Side-chain swaps in a minibinder against a RidA family protein

The site on this RidA family protein from Micrococcaceae posed a mixed chemical problem. Its helices and loops presented charged side chains, amides and backbone groups beside nonpolar leucine, valine and proline residues. A binder had to cover the nonpolar surface while replacing the hydrogen bonds that polar groups give up when they leave water.

Target sequence: MRATNIISRIATDTAPPAAGPYAQAVRHGDLLYVSGQLPINPLTLRIESPTDASAQTRQVLDNVASILNHAGGSLQSVLKVTIFLTRIEDFADVNRIYEQVLGEDFPARSCIAVSALPHPDAVVEIEVTATLPSPVEVAL

Starting minibinder, 87 residues: DDDDDEEEEERRRLEEAKRELEELRERLQKEYRRVRRMLNELESSGDDSPETKEILRILYKIYRKIDKGLGIVNAALQVLERALERQ

Folding the sequences together gives this model.
């Protein structure tokens, strides 16, 4: 009777819409898998600060937070973060904003440089896996 | 019949709680957008004075609290929506 095997898809207007064959996030049970977020402003659908890694990190993390909030979580629900950079030199700037936004109790993390991201103006992309409250507990 | 009256009153209370949480969410989303704008303006100013750094620290703290609050409100709304579906 419990629907723990249901795969559900998350879509919210407060984060950039999916621009391809993927969902903003997918939930299965207590876990939420958030697609890699680009620093697109969800209101303008543009990257407002090309090449500015700090500004892009703020926008990326805000997009992640919006998806998490819609699903019932928060940045404090994040278990694992993967940060993709186009320039490893931006690590210190990205790390400064990342620390300020998350505050404390940091999740597991990988950070790597890649040759390109799927938007020419993007220098940062972040994907997360998060935990959420169980949908419903049915007495068994 | 009394069972119908109790069920209708319970449904009314759940619908009112849902409306109140939706209103709270709207207010939190508005403040979330305000804090985000302030963060963007201060960070883009390039001002690295101690006063600006302290204001940023406070604003990021407020941002995290609103982020957590929005998650909690949305989780509560999911519970209420499931309860109303069972009515």
């Amino acid at each position: 009777m419990r629907a723990t095997n249901i795969i559900s898809r998350i879509a919210t207007d407060t984060a950039p819409p999916a621009a391809g064959p993927y969902a903003q996030a997918v939930r299965h049970g207590d876990l939420l898998y958030v697609s890699g977020q680009l620093p697109i402003n969800p209101l303008t659908l543009r990257i407002e600060s090309p090449t500015d890694a700090s500004a892009q990190t703020r926008q990326v993390l805000d997009n992640v937070a919006s998806i998490l909030n819609h699903a019932g979580g928060s940045l404090q629900s994040v278990l694992k973060v993967t940060i993709f950079l186009t320039r490893i030199e931006d690590f210190a700037d990205v790390n400064r904003i990342y620390e300020q936004v998350l505050g404390e109790d940091f999740p597991a993390r990988s950070c790597i440089a890649v040759s390109a991201l799927p938007h020419p103006d993007a220098v940062v992309e972040i994907e997360v896996t998060a935990t959420l409250p169980s949908p419903v507990e049915v007495a068994l | 019949d009394d069972d119908d009256d109790e069920e209708e009153e319970e449904r009314r209370r759940l619908e009112e709680a849902k409306r109140e949480l939706e209103e709270l969410r709207e207010r939190l989303q508005k403040e979330y957008r305000r804090v985000r704008r302030m963060l963007n303006e201060l960070e883009s100013s390039g001002d690295d004075s101690p006063e600006t750094k302290e204001i940023l620290r406070i604003l990021y703290k407020i941002y995290r609290k609103i982020d957590k609050g929005l998650g909690i409100v949305n989780a509560a709304l999911q519970v209420l929506e499931r309860a109303l579906e069972r009515q």

In the starting model, binder helix 1 directed R36 toward target D62, and N40 and E43 toward target R58. Binder helix 2 laid Y60, Y63, R64, D67, L70, N74 and Q78 across a surface that included target D62, N69, L75 and V101. Each trial was compared with the parent sequence, meaning the best design up to that point. All structures and outcomes were computed predictions, and none was measured in an experiment.

(1) Y32->R, in binder helix 1, was predicted to be beneficial. The tyrosine had only grazed target D62, A65, S66 and N69, whereas the arginine formed a salt bridge with D62 and hydrogen bonds to S66 and N69. A flexible, positively charged side chain with several donors probably suited this cluster of acceptors better than an aromatic ring. The swap was carried forward.

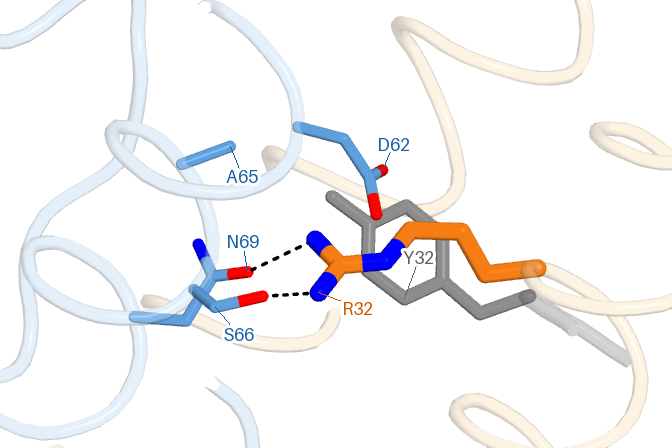
Binder Y32->R beside target D62, A65, S66 and N69, with the old side chain in gray, the new one in orange and target residues in blue. Each close-up shows one of several predicted models, with close polar atoms joined by dashes; some don't hold up in repeat predictions, and the text doesn't count them.

(2) The calculation favored A75->F, in binder helix 2. Alanine had made only marginal contact with target G72, but phenylalanine reached the loop formed by target P133, S134 and P135. Proline rings offer good packing surfaces for aromatic side chains, which likely accounted for the gain. F75 joined R32 in the parent sequence.

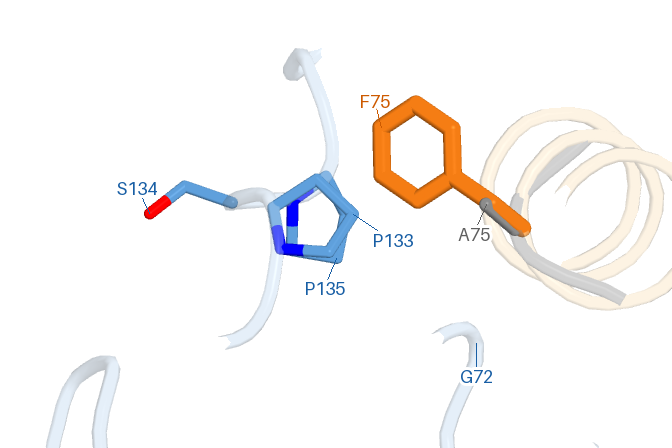
Binder A75->F with target G72, P133, S134 and P135.

(3) Y60->F, in binder helix 2, was far inferior by the score and was discarded. The tyrosine had rested against target Q100 and V101; with phenylalanine, the binder could not be placed reliably on the target. Only a hydroxyl group had been removed, and no hydrogen bond to the target had been assigned to it, so the contacts did not explain so large a loss.

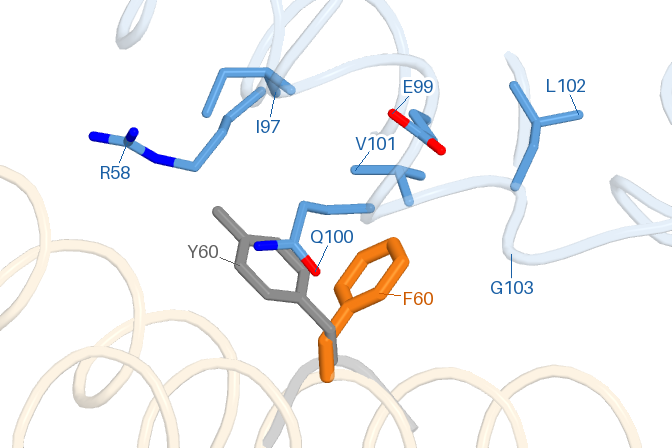
Binder Y60->F, overlaid on the parent pose, with target R58, I97 and E99 through G103.

(4) R64->L, in binder helix 2, was strongly disfavored by the calculation. Arginine had donated a hydrogen bond to the backbone of target Q100 and lain along V101, L102 and G103. Leucine touched target L75 and V101 but could not form that bond, and its branched, nonpolar bulk may have fitted poorly beside a polar backbone. The parent sequence kept R64.

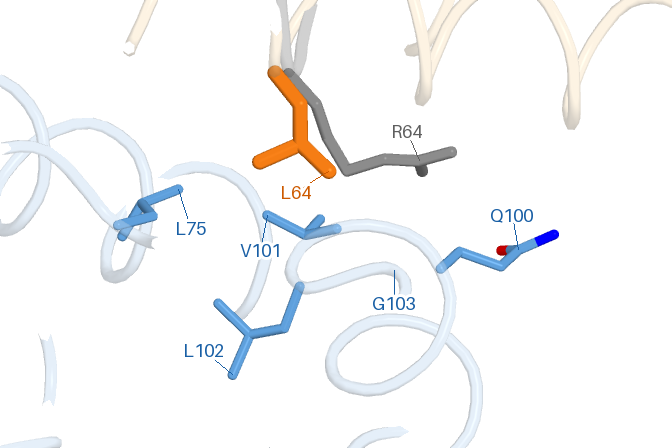
Binder R64->L with target L75, Q100, V101, L102 and G103.

(5) D67->S, in binder helix 2, was predicted to be highly deleterious and was rejected. The aspartate side chain had hydrogen-bonded to target N69 and the backbone of L75 while fitting against S74 and L75. Serine retained only the bond from its own backbone to N69, and binder R36 lost a hydrogen bond to target Q59. Serine was probably too short to bridge the partners that the carboxylate had held.

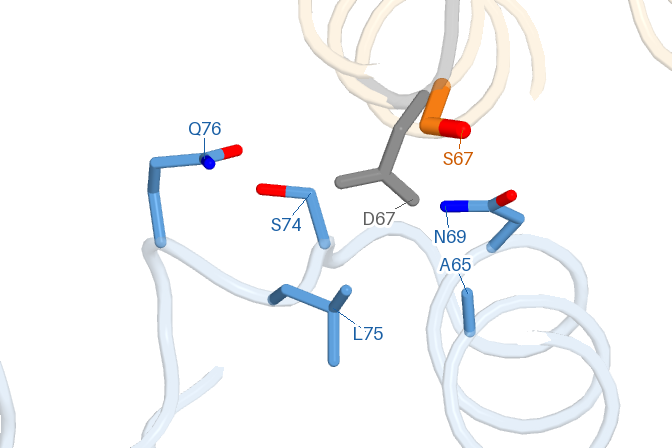
Binder D67->S with target A65, N69, S74, L75 and Q76.

(6) At the same binder position, D67->R was far inferior by the score. No dependable binding geometry emerged to compare with the aspartate's bonds to target N69 and L75. A backbone amide NH calls for an acceptor, so a long, positively charged donor was plausibly mismatched in both size and chemistry. D67 was retained.

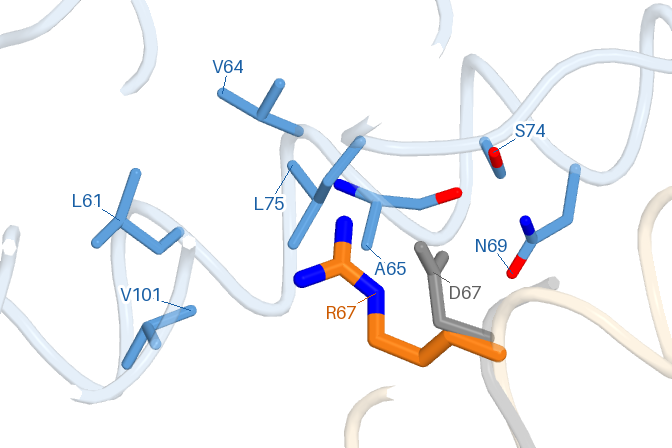
Binder D67->R, overlaid on the parent pose, with target L61, V64, A65, N69, S74, L75 and V101.

(7) The calculation disfavored R64->G, which was not kept. Glycine gave up the bond to the target Q100 backbone and the packing along V101 through G103, although binder Y63 gained contact with target D62. The penalty was smaller than with leucine, suggesting that an ill-suited side chain here could cost more than an absent one.

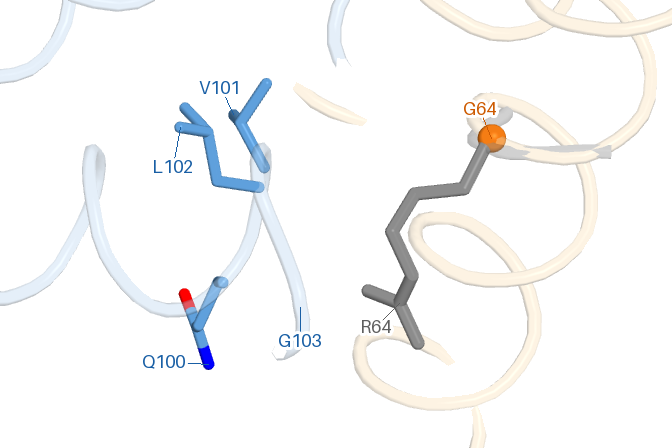
Binder R64->G with target Q100, V101, L102 and G103.

(8) R12->K, in binder helix 1, was predicted to be neutral. Neither residue made a persistent contact with the target, and the swap preserved the positive charge, so there was apparently little to disturb. The parent sequence was unchanged.

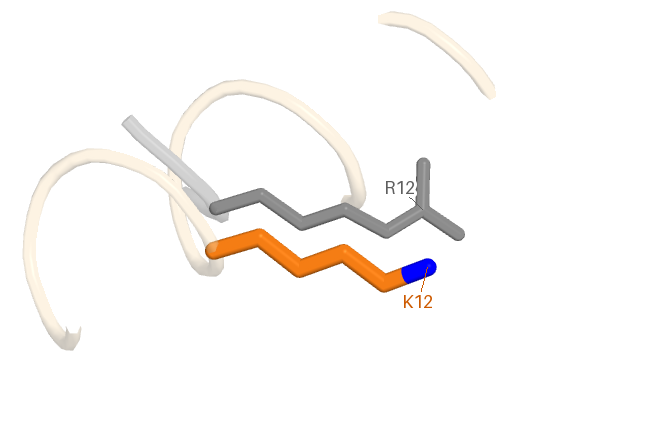
Binder R12->K, with no target residue near enough to be drawn.

(9) F75->K was predicted to destabilize the complex and was dropped. Where the binder's ring had packed against target P133, S134 and P135, lysine only brushed G72 and P133. Elsewhere, binder R33 gained contact with target L43 and binder E43 a salt bridge with target R58, while binder R64 lost contact with target L102. The gains seemingly did not compensate for the missing aromatic surface.

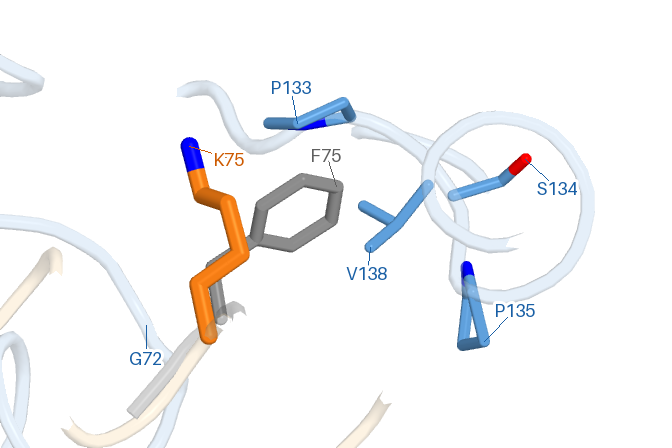
Binder F75->K with target G72, P133, S134, P135 and V138.

(10) Q29->N, in binder helix 1, was roughly equivalent to the parent sequence by the score. Shortening the amide side chain removed a glancing contact with target T14, which had presumably contributed little. Q29 stayed in place.

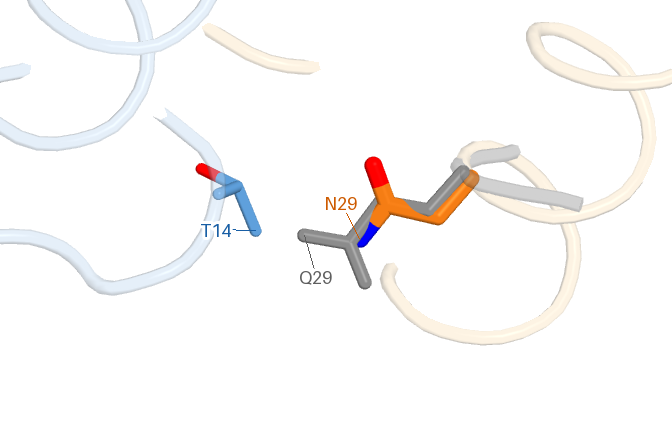
Binder Q29->N with target T14.

(11) The calculation was indifferent to R86->S, near the end of binder helix 2. Neither arginine nor serine engaged the target consistently, which probably explained why a considerable change in size and charge was tolerated. The swap was not adopted.

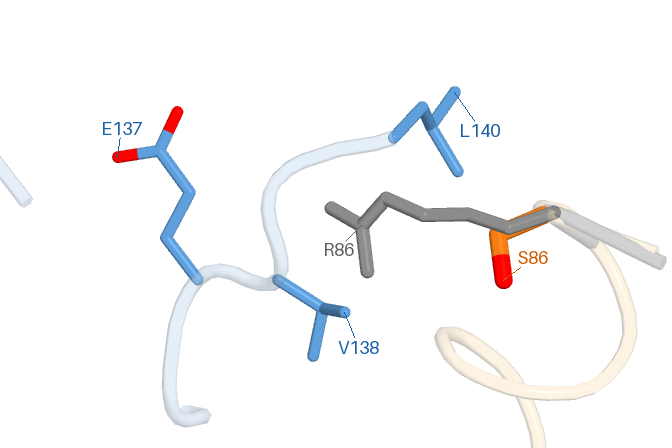
Binder R86->S with target E137, V138 and L140.

(12) For V79->I, in binder helix 2, the predicted effect was neutral. Valine had packed against target P135, and the slightly larger isoleucine met V138 instead. One nonpolar contact appeared to have been traded for another of similar value, and the parent sequence kept V79.

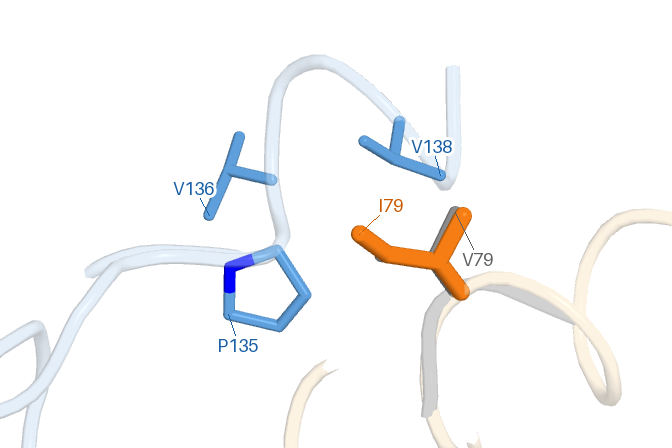
Binder V79->I with target P135, V136 and V138.

(13) Y63->R, in binder helix 2, was predicted to destabilize the complex severely and was rejected. The tyrosine's hydrogen bond to target D62 gave way to a salt bridge and packing with that residue, and binder E43, R64 and D67 gained contacts with target R58, V101 and N69, respectively. However, binder R32 lost its hydrogen bonds to target S66 and N69, and binder R36 lost its bond to target Q59. With R32 and R36 already paired with D62, another arginine may have crowded like charges together and disrupted that network.

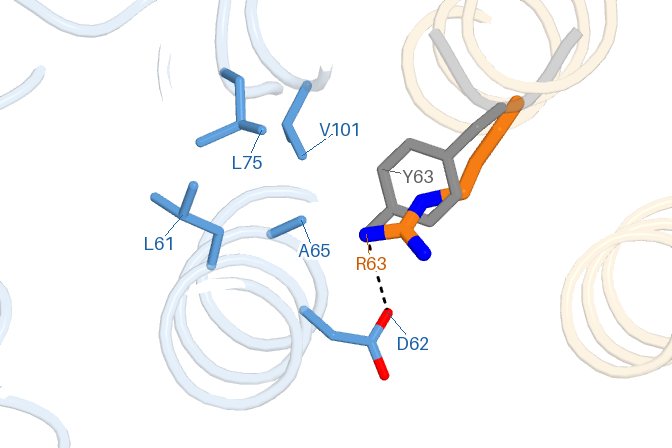
Binder Y63->R with target L61, D62, A65, L75 and V101.

(14) R57->S, in binder helix 2, was neither favored nor disfavored by the calculation. Both side chains only skimmed target Q100, consistent with a peripheral position that contributed little. R57 remained in the parent sequence.

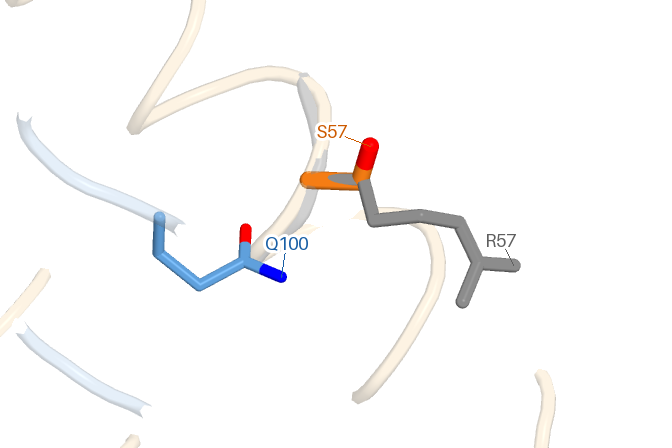
Binder R57->S with target Q100.

(15) R36->N, in binder helix 1, was superior by the score. Arginine had formed a salt bridge and packed with target D62, and had hydrogen-bonded to target Q59. Asparagine made just a hydrogen bond to D62, while binder Y63 gained packing against that residue. The lost contacts would not have suggested a gain, but a compact, neutral amide may have eased crowding and repulsion near binder R32. The swap was carried forward.

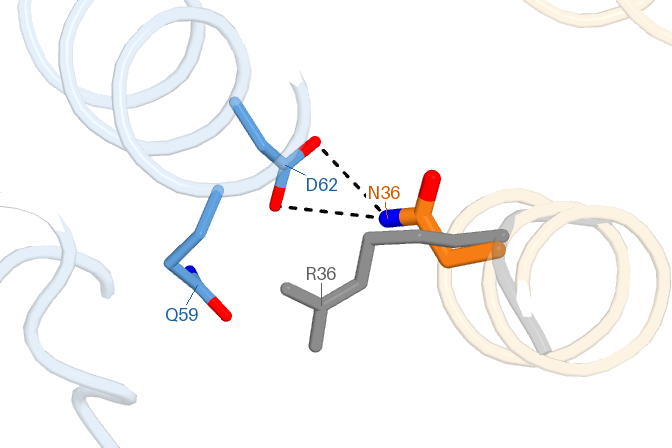
Binder R36->N with target Q59 and D62.

(16) F75->Y was predicted to be neutral. In the updated parent sequence, binder F75 lay against target P133, S134, P135 and V138. Tyrosine kept the P133 contact and hydrogen-bonded to the S134 backbone, so a polar interaction apparently offset the reduced packing. Either aromatic ring was acceptable, and F75 was retained.

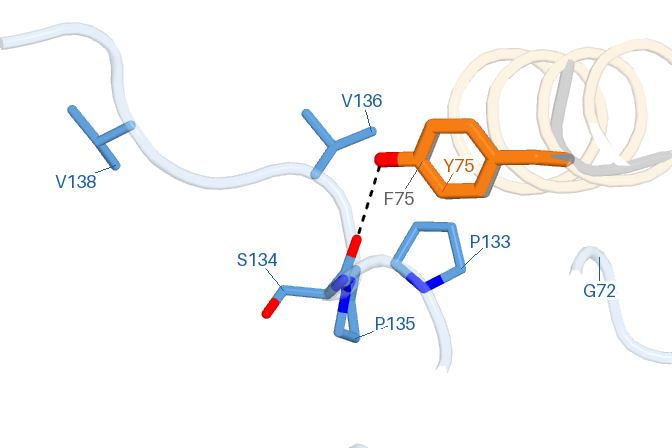
Binder F75->Y with target G72, P133, S134, P135, V136 and V138.

The best design overall carried Y32->R + R36->N + A75->F. It was far superior to the starting design by the score, and its interface was predicted with confidence.

Final sequence: DDDDDEEEEERRRLEEAKRELEELRERLQKERRRVNRMLNELESSGDDSPETKEILRILYKIYRKIDKGLGIVNFALQVLERALERQ

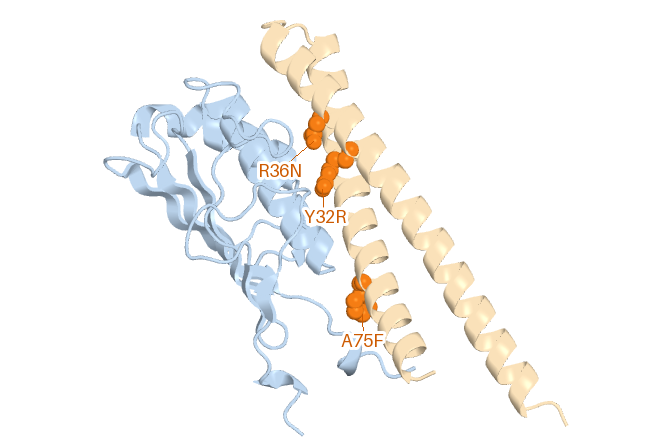
The whole final complex, with the target in pale blue, the binder in pale orange and the side chains from Y32->R + R36->N + A75->F as orange spheres.

Taken together, the predictions favored an interface built on binder helix 2. Position 67 called for aspartate, a short acceptor linking target N69 and the L75 backbone, and position 64 for arginine, a long donor reaching the target Q100 backbone. Tyrosine was preferred at binder position 60, against target Q100 and V101, and at position 63, beside target D62. Binder position 75 did best with an aromatic ring on the target's proline-containing loop. Binder N40, E43, L70, N74, Q78 and R82 also made contacts in the final model, but their importance was not tested.

On binder helix 1, the predictions favored arginine at position 32, spanning target D62, S66 and N69, with a small neutral amide at position 36. They disfavored gathering more arginines around D62, replacing the side chains that bonded to the target backbone from positions 64 and 67, removing the Y60 hydroxyl, and placing alanine or lysine at position 75. The swaps tried at binder positions 12, 29, 57, 79 and 86, on the rim of the interface or outside it, offered no predicted advantage.